# Mutating a nanobody against an ArsR-type helix-turn-helix protein

The starting design is a nanobody (VHH) modelled against an HTH arsR-type domain-containing protein from Verrucomicrobiota, possibly a single domain of it.

Target: MSQKQSPAALEKIARSFRALSEPTRLMLLQELKAGPMSVNELVEISGLSQANISKQLAVLRDEGFLDREQRGTAAIYSIGDPMVMELCKLMCEGMNRRAKERAIHFSI

Starting nanobody: QVQLVESGGGLVQAGGSLRLSCAASGSTSNILRRGWYRQAPGKQRELVAAITREGDIYYADSVKGRFTLSRDNAKNTVYLQMNSLKPEDTAVYYCNVRTRTEYWGQGTQVTVSS

Computed backbone of the complex, before any changes:
Amino acid sequence: MSQKQSPAALEKIARSFRALSEPTRLMLLQELKAGPMSVNELVEISGLSQANISKQLAVLRDEGFLDREQRGTAAIYSIGDPMVMELCKLMCEGMNRRAKERAIHFSI
Amino acid sequence: QVQLVESGGGLVQAGGSLRLSCAASGSTSNILRRGWYRQAPGKQRELVAAITREGDIYYADSVKGRFTLSRDNAKNTVYLQMNSLKPEDTAVYYCNVRTRTEYWGQGTQVTVSS
Repeated sequence: MSQKQSPAALEKIARSFRALSEPTRLMLLQELKAGPMSVNELVEISGLSQANISKQLAVLRDEGFLDREQRGTAAIYSIGDPMVMELCKLMCEGMNRRAKERAIHFSI
Repeated sequence: QVQLVESGGGLVQAGGSLRLSCAASGSTSNILRRGWYRQAPGKQRELVAAITREGDIYYADSVKGRFTLSRDNAKNTVYLQMNSLKPEDTAVYYCNVRTRTEYWGQGTQVTVSS
């Protein structure tokens, strides 16, 4: 970054990262990577309550990570900003690299 | 428990057509969606097309207008009609059935020569 961010901008950035810091929300992103899904499908897949799933989806949507479309009585969610998947991929790649480095160090 | 039988792959020239079939058997009452994924060498497996229990159909952008997913409930079978095939469609195509778990076919090779 070529410029320092204001405190207000840093708070907005932090909020977006907090939206990704929940295992349930990461599971939802993982499922939606494969294409749009209804709330009912996500409830059936996860085994969690509809209230919980709807709450988690709203958090991701409020940060722009998901889009929501009403189709009849069904709410359909899809990946909104594809950069969210790139961010998650980078995190996983870094975590995997560090895990391999520690294993090599200890296993000799 | 769901068992899947795939058929219909092969070698075809660019611009040609193929039709893939995937018959499901076993405990099919809990199926949420069915469809096809594909995986080219060195790439991640990607969605090609899926149909939900409610009948909504989703396609990857790269195949819209060229591929058509259909289903025959009496035979517990989904079909993928692939038209206007391109070399970049070359991949192993996997039938997929989603319940709370996922079931995968063995995969069928589709090769499109230029």

Numbering runs sequentially along each chain rather than by an antibody scheme. All structures and binding changes here are computed, not measured.

The nanobody sits across helical parts of the target and the loop between them. In CDR1, Leu32 rests on target Glu44 and Ile45, while Arg33 pairs with target Glu41, lies against Met37 and hydrogen-bonds to the Pro36 backbone. In CDR2, Arg53 forms a salt bridge with target Glu44, and Tyr58 covers target Pro36. Arg98 of CDR3 reaches target Glu31 and Ile45, and framework Tyr37 meets target Ala34.

Each mutant is compared with the parent, the best design so far, which is initially this one.

## p.Arg98Ser + p.Arg100Ser

This CDR3 mutant is expected to be a much weaker binder, and the model cannot place it reliably. In the parent, Arg98 pairs with target Glu31, and Arg100 grazes target Glu44 and Ile45. Serines lack both reach and charge, which may matter on this acidic surface, but the two effects cannot be separated.

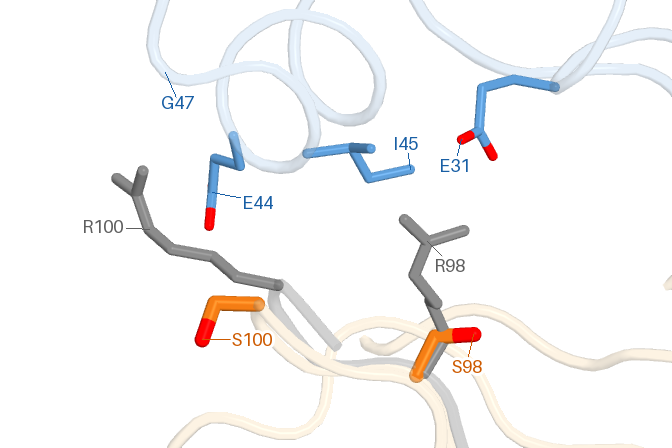
p.Arg98Ser + p.Arg100Ser on the parent's pose near target Glu31, Glu44 and Ile45, with old side chains gray, new ones orange and target residues blue. Dashes in these pictures mark polar contacts in a single prediction; the text goes by what most predictions agree on, which may be fewer bonds.

## p.Tyr58Trp

Tryptophan at this CDR2 position is expected to give a weaker binder. Tyr58 lies on target Pro36, whereas the mutant has no dependable pose. The larger ring may fit poorly against the loop.

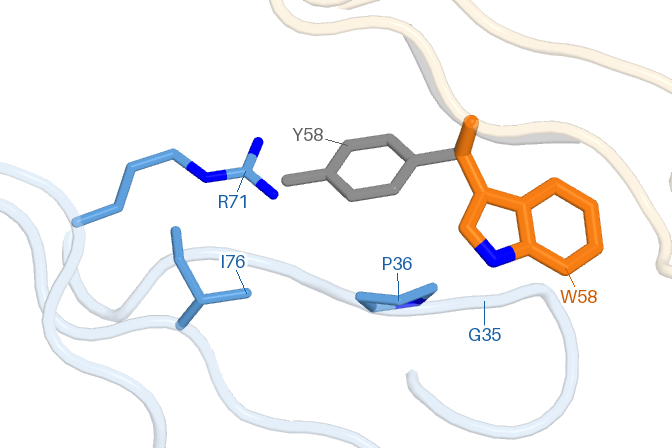
p.Tyr58Trp on the parent's pose, with target Gly35, Pro36, Arg71 and Ile76.

## p.Thr52Tyr + p.Arg100Ser

A much weaker binder is expected from this pair. Thr52 of CDR2 only brushes target Glu41, and Arg100 is similarly peripheral, yet the docking becomes uncertain. Added bulk, lost charge or both could be responsible.

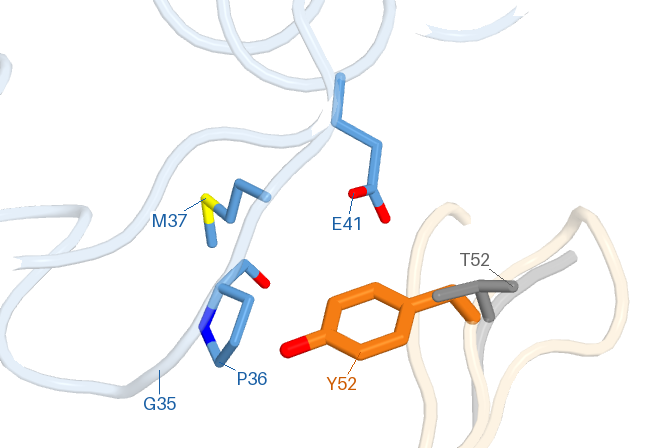
p.Thr52Tyr on the parent's pose, beside target Pro36, Met37 and Glu41.

## p.Glu54Ala

The alanine mutant is expected to be a weaker binder, with no reliable placement. Glu54 in CDR2 has no consistent contact with the target, so the contacts do not explain the loss.

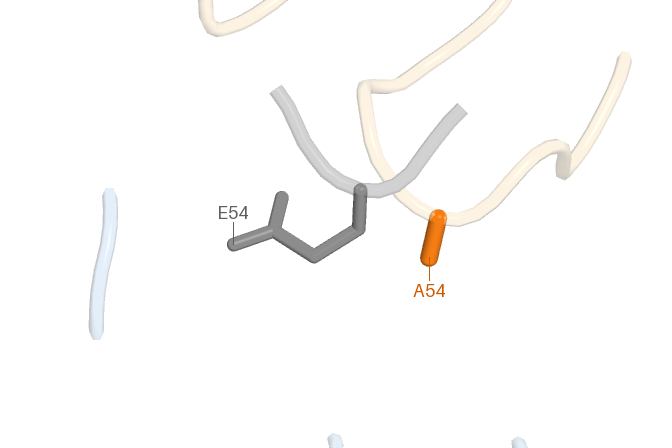
p.Glu54Ala, with no target residue close enough to draw.

## p.Thr99Ser

This CDR3 mutant is expected to bind about as well as the parent, which is retained. Either side chain just skims target Ile45, so threonine's methyl group appears to add little.

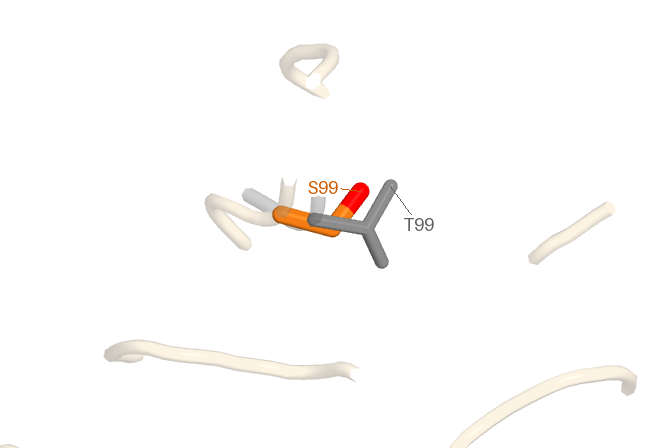
p.Thr99Ser, with no target residue within drawing range.

## p.Arg33Asn

Asparagine here is expected to make a weaker binder. Arg33 engages target Pro36, Met37 and Glu41, while the mutant finds no settled pose. A short, neutral amide probably cannot replace a side chain that offers both packing length and a salt bridge.

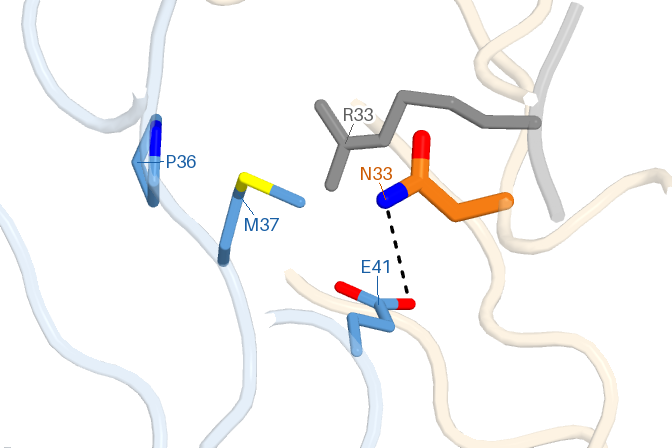
p.Arg33Asn, with target Pro36, Met37 and Glu41.

## p.Thr52His + p.Arg100Asn

Together these are expected to yield a much weaker binder, whose position is uncertain. Again a ring replaces the small threonine near target Glu41 while a positive charge disappears near target Glu44, so neither mutation can be singled out.

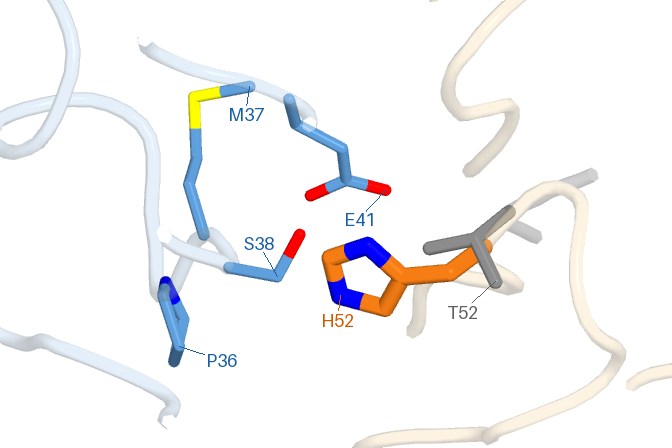
p.Thr52His, with target Pro36, Met37, Ser38 and Glu41.

## p.Arg33Tyr

The tyrosine mutant is expected to be a much weaker binder and cannot be docked with confidence. Tyrosine is large and can donate a hydrogen bond, but it is rigid and cannot reproduce Arg33's salt bridge with target Glu41.

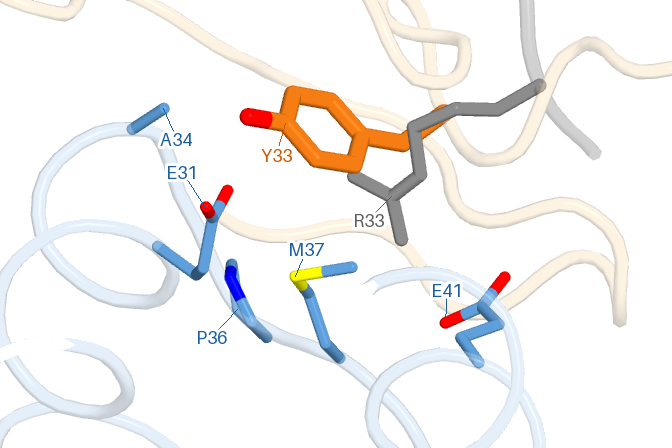
p.Arg33Tyr, with target Glu31, Ala34, Pro36, Met37 and Glu41.

## p.Tyr58Lys

The lysine mutant is expected to be a stronger binder and becomes the parent. Where Tyr58 covered target Pro36, Lys58 lies along target Ala34 and Gly35, and the nanobody shifts. Arg33 gives up its bonds to target Pro36 and Glu41 for a salt bridge and a hydrogen bond to the backbone at target Glu31. Leu32 gains packing against target Glu41, and Tyr37 leaves target Ala34. A slender, flexible side chain may permit a seating that the rings do not.

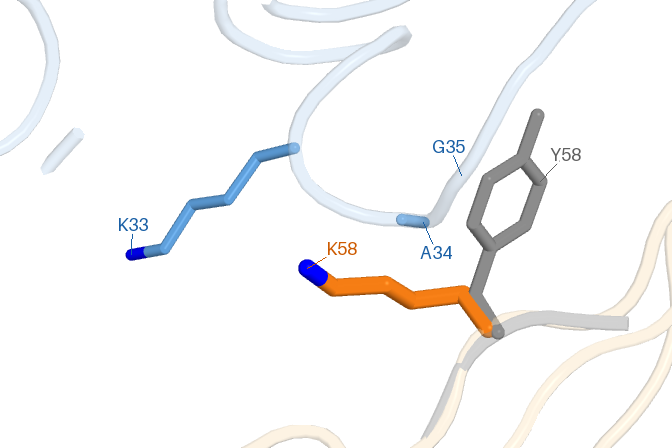
p.Tyr58Lys, with the old binder laid onto the new pose beside target Lys33, Ala34 and Gly35.

## p.Thr52Tyr + p.Arg98Tyr

This pair is expected to produce a much weaker binder, with no trustworthy pose. Thr52 now sits at the edge of target Pro36, Met37 and Glu41, while Arg98 still meets target Glu31 and Ile45. Either new ring might crowd the interface.

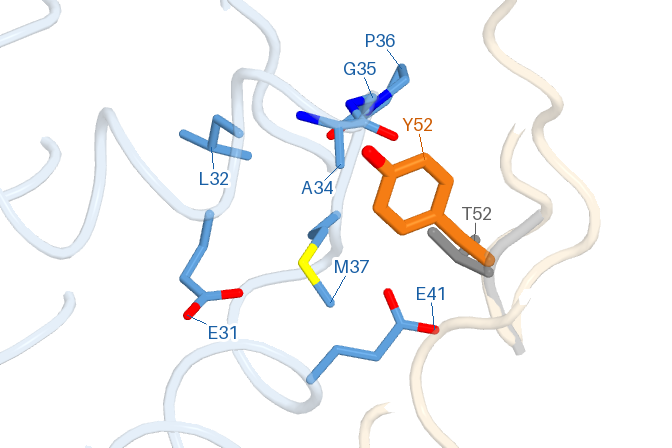
p.Thr52Tyr on the parent's pose, with target Ala34, Gly35, Pro36, Met37 and Glu41.

## p.Leu32Ile + p.Asp56Tyr

A stronger binder is expected, and both mutations are carried forward. Ile32 keeps leucine's packing against target Glu41, Glu44 and Ile45. In CDR2, Asp56 had touched target Pro36 and formed a salt bridge with Arg71. Tyr56 exchanges that charge pair for broad packing across target Pro36, Glu41 and the strand residues Arg71 and Ile76.

Nearby, Thr52 now packs against and hydrogen-bonds to target Glu41, and Glu54 bonds to target Ser38, although Arg53's backbone lets go of Glu41. The contacts change more around the tyrosine, but neither mutation is tested alone.

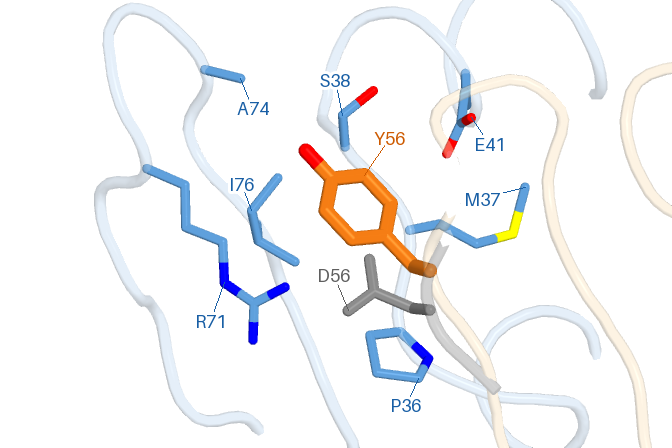
p.Asp56Tyr, with target Pro36, Glu41, Arg71 and Ile76.

## p.Arg34Met

Binding is expected to stay about the same, and the mutation is not kept. Neither side chain at this CDR1 position makes lasting contact with the target, which probably explains the tolerance.

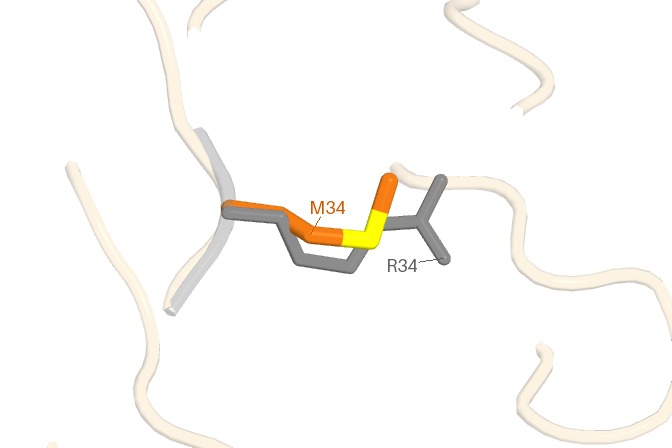
p.Arg34Met, with no target residue near enough to show.

## p.Arg33Lys + p.Arg53His

This mutant is expected to be a much weaker binder. Lys33 keeps the hydrogen bond to the backbone of target Glu31 but loses the salt bridge, and packs on target Met37 instead of Ala34. His53 merely grazes target Glu41, where Arg53 paired with Glu44. Losing both charge pairs is a plausible cause, though their shares are unknown.

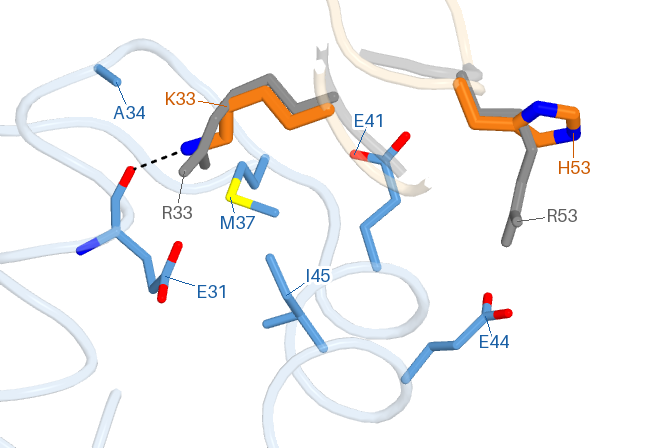
p.Arg33Lys + p.Arg53His, with target Glu31, Ala34, Met37, Glu41 and Glu44.

## p.Lys58Phe

Phenylalanine here is expected to give a much weaker binder. The ring leaves target Ala34 and Gly35 for Pro36, Arg71 and Ile76. Arg33 gains contact with target Met37 but loses its salt bridge to Glu31, Thr52 loses its hydrogen bond to target Glu41, and framework Leu47 parts from target Ala34. The new packing apparently costs more elsewhere than it returns.

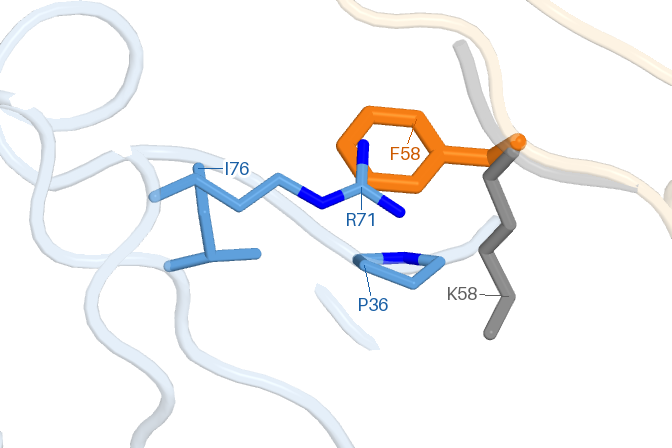
p.Lys58Phe, with the old binder laid onto the new pose beside target Pro36, Arg71 and Ile76.

## p.Arg33Tyr in the current parent

Here too, a much weaker binder is expected, without a credible pose. Arg33 now bonds to target Glu31 and rests on Ala34. In either seating it pairs with a glutamate, suggesting that its charge and reach both matter.

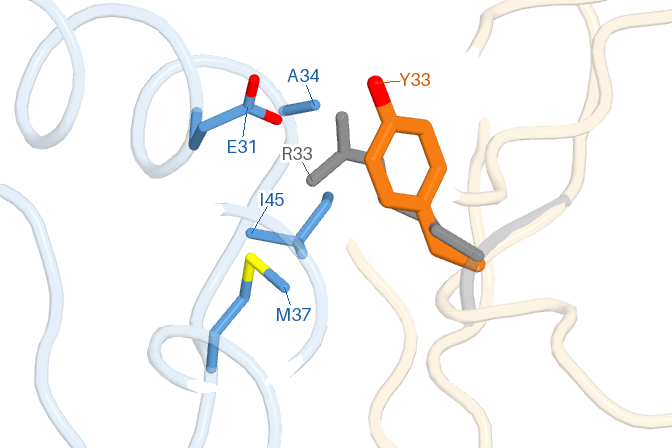
p.Arg33Tyr on the parent's pose, with target Glu31, Ala34, Met37 and Ile45.

## p.Thr52Trp

The tryptophan mutant is expected to be a much weaker binder. It trades Thr52's hydrogen bond to target Glu41 for packing on Ala34, Gly35 and Met37. Arg53, Glu54 and Lys58 pick up contacts, but Arg33 loses its hold on target Glu31, and Ile32 leaves target Ile45. Bulk here seems to dislodge CDR1, which may also bear on the earlier mutants with rings at this position.

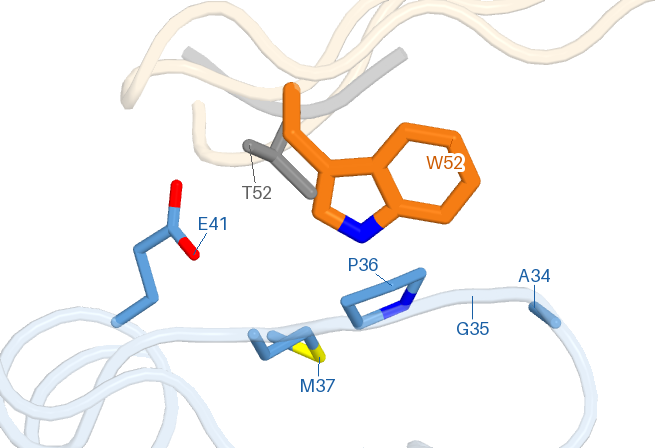
p.Thr52Trp, with target Ala34, Gly35, Pro36, Met37 and Glu41.

## p.Arg33Phe + p.Arg53Leu

These mutations are expected to make a much weaker binder, and its placement is unresolved. Neither hydrophobic side chain can replace the arginines' salt bridges to target Glu31 and Glu44, a likely reason for the combined loss.

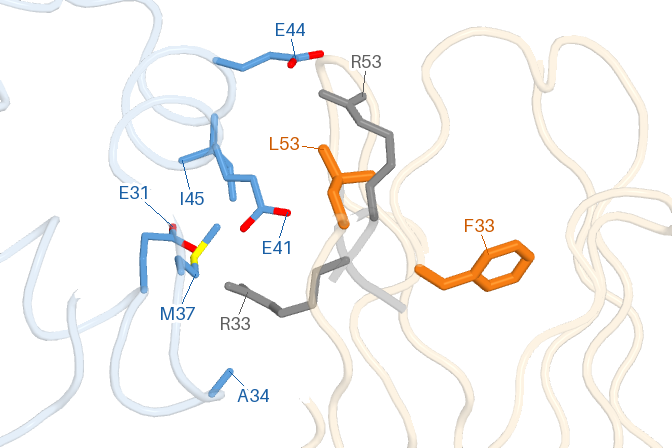
p.Arg33Phe + p.Arg53Leu on the parent's pose, with target Glu31, Ala34, Glu41 and Glu44.

## p.Arg98Asn

The asparagine mutant is expected to be a stronger binder and becomes the parent. Arg98's salt bridge with target Glu31 disappears, and Asn98 only brushes target Ile45. Meanwhile, Arg53's backbone regains its hydrogen bond to target Glu41, and Lys58 bonds to the backbone of target Lys33. With Arg33 already serving Glu31, a second arginine may be redundant, and a smaller residue may let CDR2 settle. This need not hold for the starting pose.

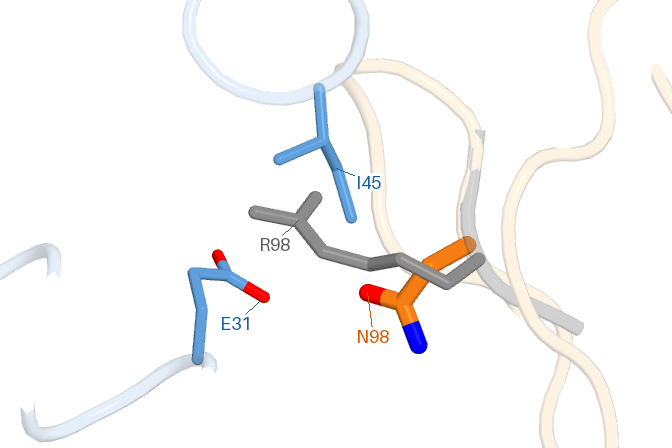
p.Arg98Asn, with target Glu31 and Ile45.

## p.Ile57Glu

This CDR2 mutant is expected to be neither a stronger nor a weaker binder, so the parent stays. Both side chains make only glancing contact with target Pro36. Lys58's hydrogen bond to the backbone of target Lys33 is lost, suggesting that this bond alone counts for little.

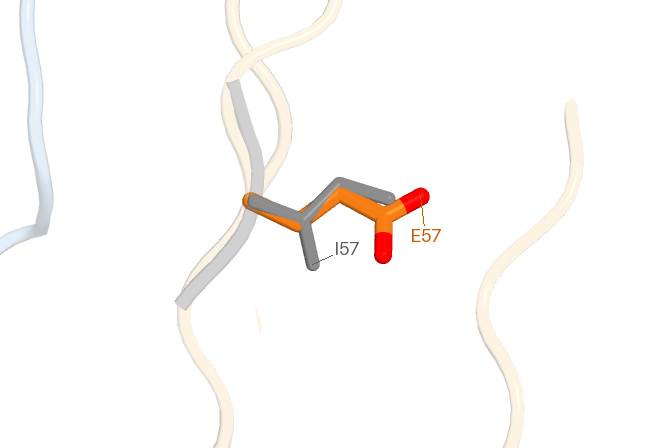
p.Ile57Glu, with no target residue close enough to include.

## The resulting design and what the target wants

The best design carries p.Leu32Ile + p.Asp56Tyr + p.Tyr58Lys + p.Arg98Asn. It is expected to be a much stronger binder than the starting nanobody, and its interface is modelled with confidence.

Final nanobody: QVQLVESGGGLVQAGGSLRLSCAASGSTSNIIRRGWYRQAPGKQRELVAAITREGYIKYADSVKGRFTLSRDNAKNTVYLQMNSLKPEDTAVYYCNVNTRTEYWGQGTQVTVSS

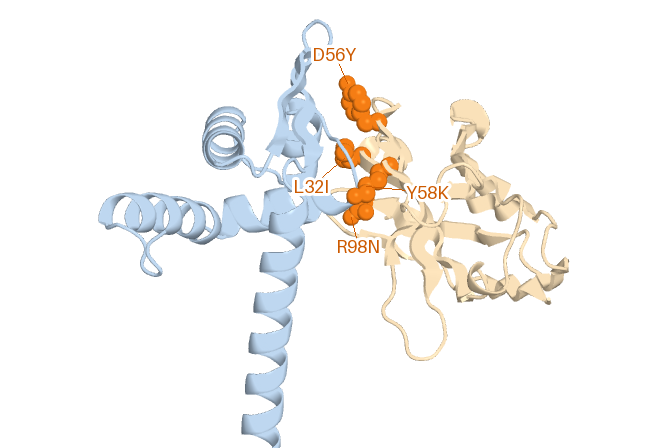
The final complex, with the target pale blue, the nanobody pale orange and side chains that differ from the start as orange spheres.

The predictions favor arginines at nanobody positions 33 and 53, facing target Glu31 and Glu44, although position 53 is only ever changed alongside 33. Between these anchors, they favor an aliphatic residue at 32 against target Glu41, Glu44 and Ile45, and a small hydrogen-bonding threonine at 52 against target Glu41.

Around the target's loop, the favored arrangement has Glu54 bonding to target Ser38, Tyr56 spanning target Pro36, Arg71 and Ile76, and flexible Lys58 along target Ala34 and Gly35, with Leu47 also meeting Ala34. In CDR3, asparagine is preferred at 98 in this pose. Arg100, which bonds to the backbone of target Glu44 and packs against Ile45 and Gly47, seems worth keeping, though it is never mutated alone. Positions 34, 57 and 99 tolerate the substitutions tried.

The predictions disfavor rings at 52 and 58, neutral residues at 33 and alanine at 54. Above all, they argue against gaining local packing at the expense of Arg33's pairing with a target glutamate.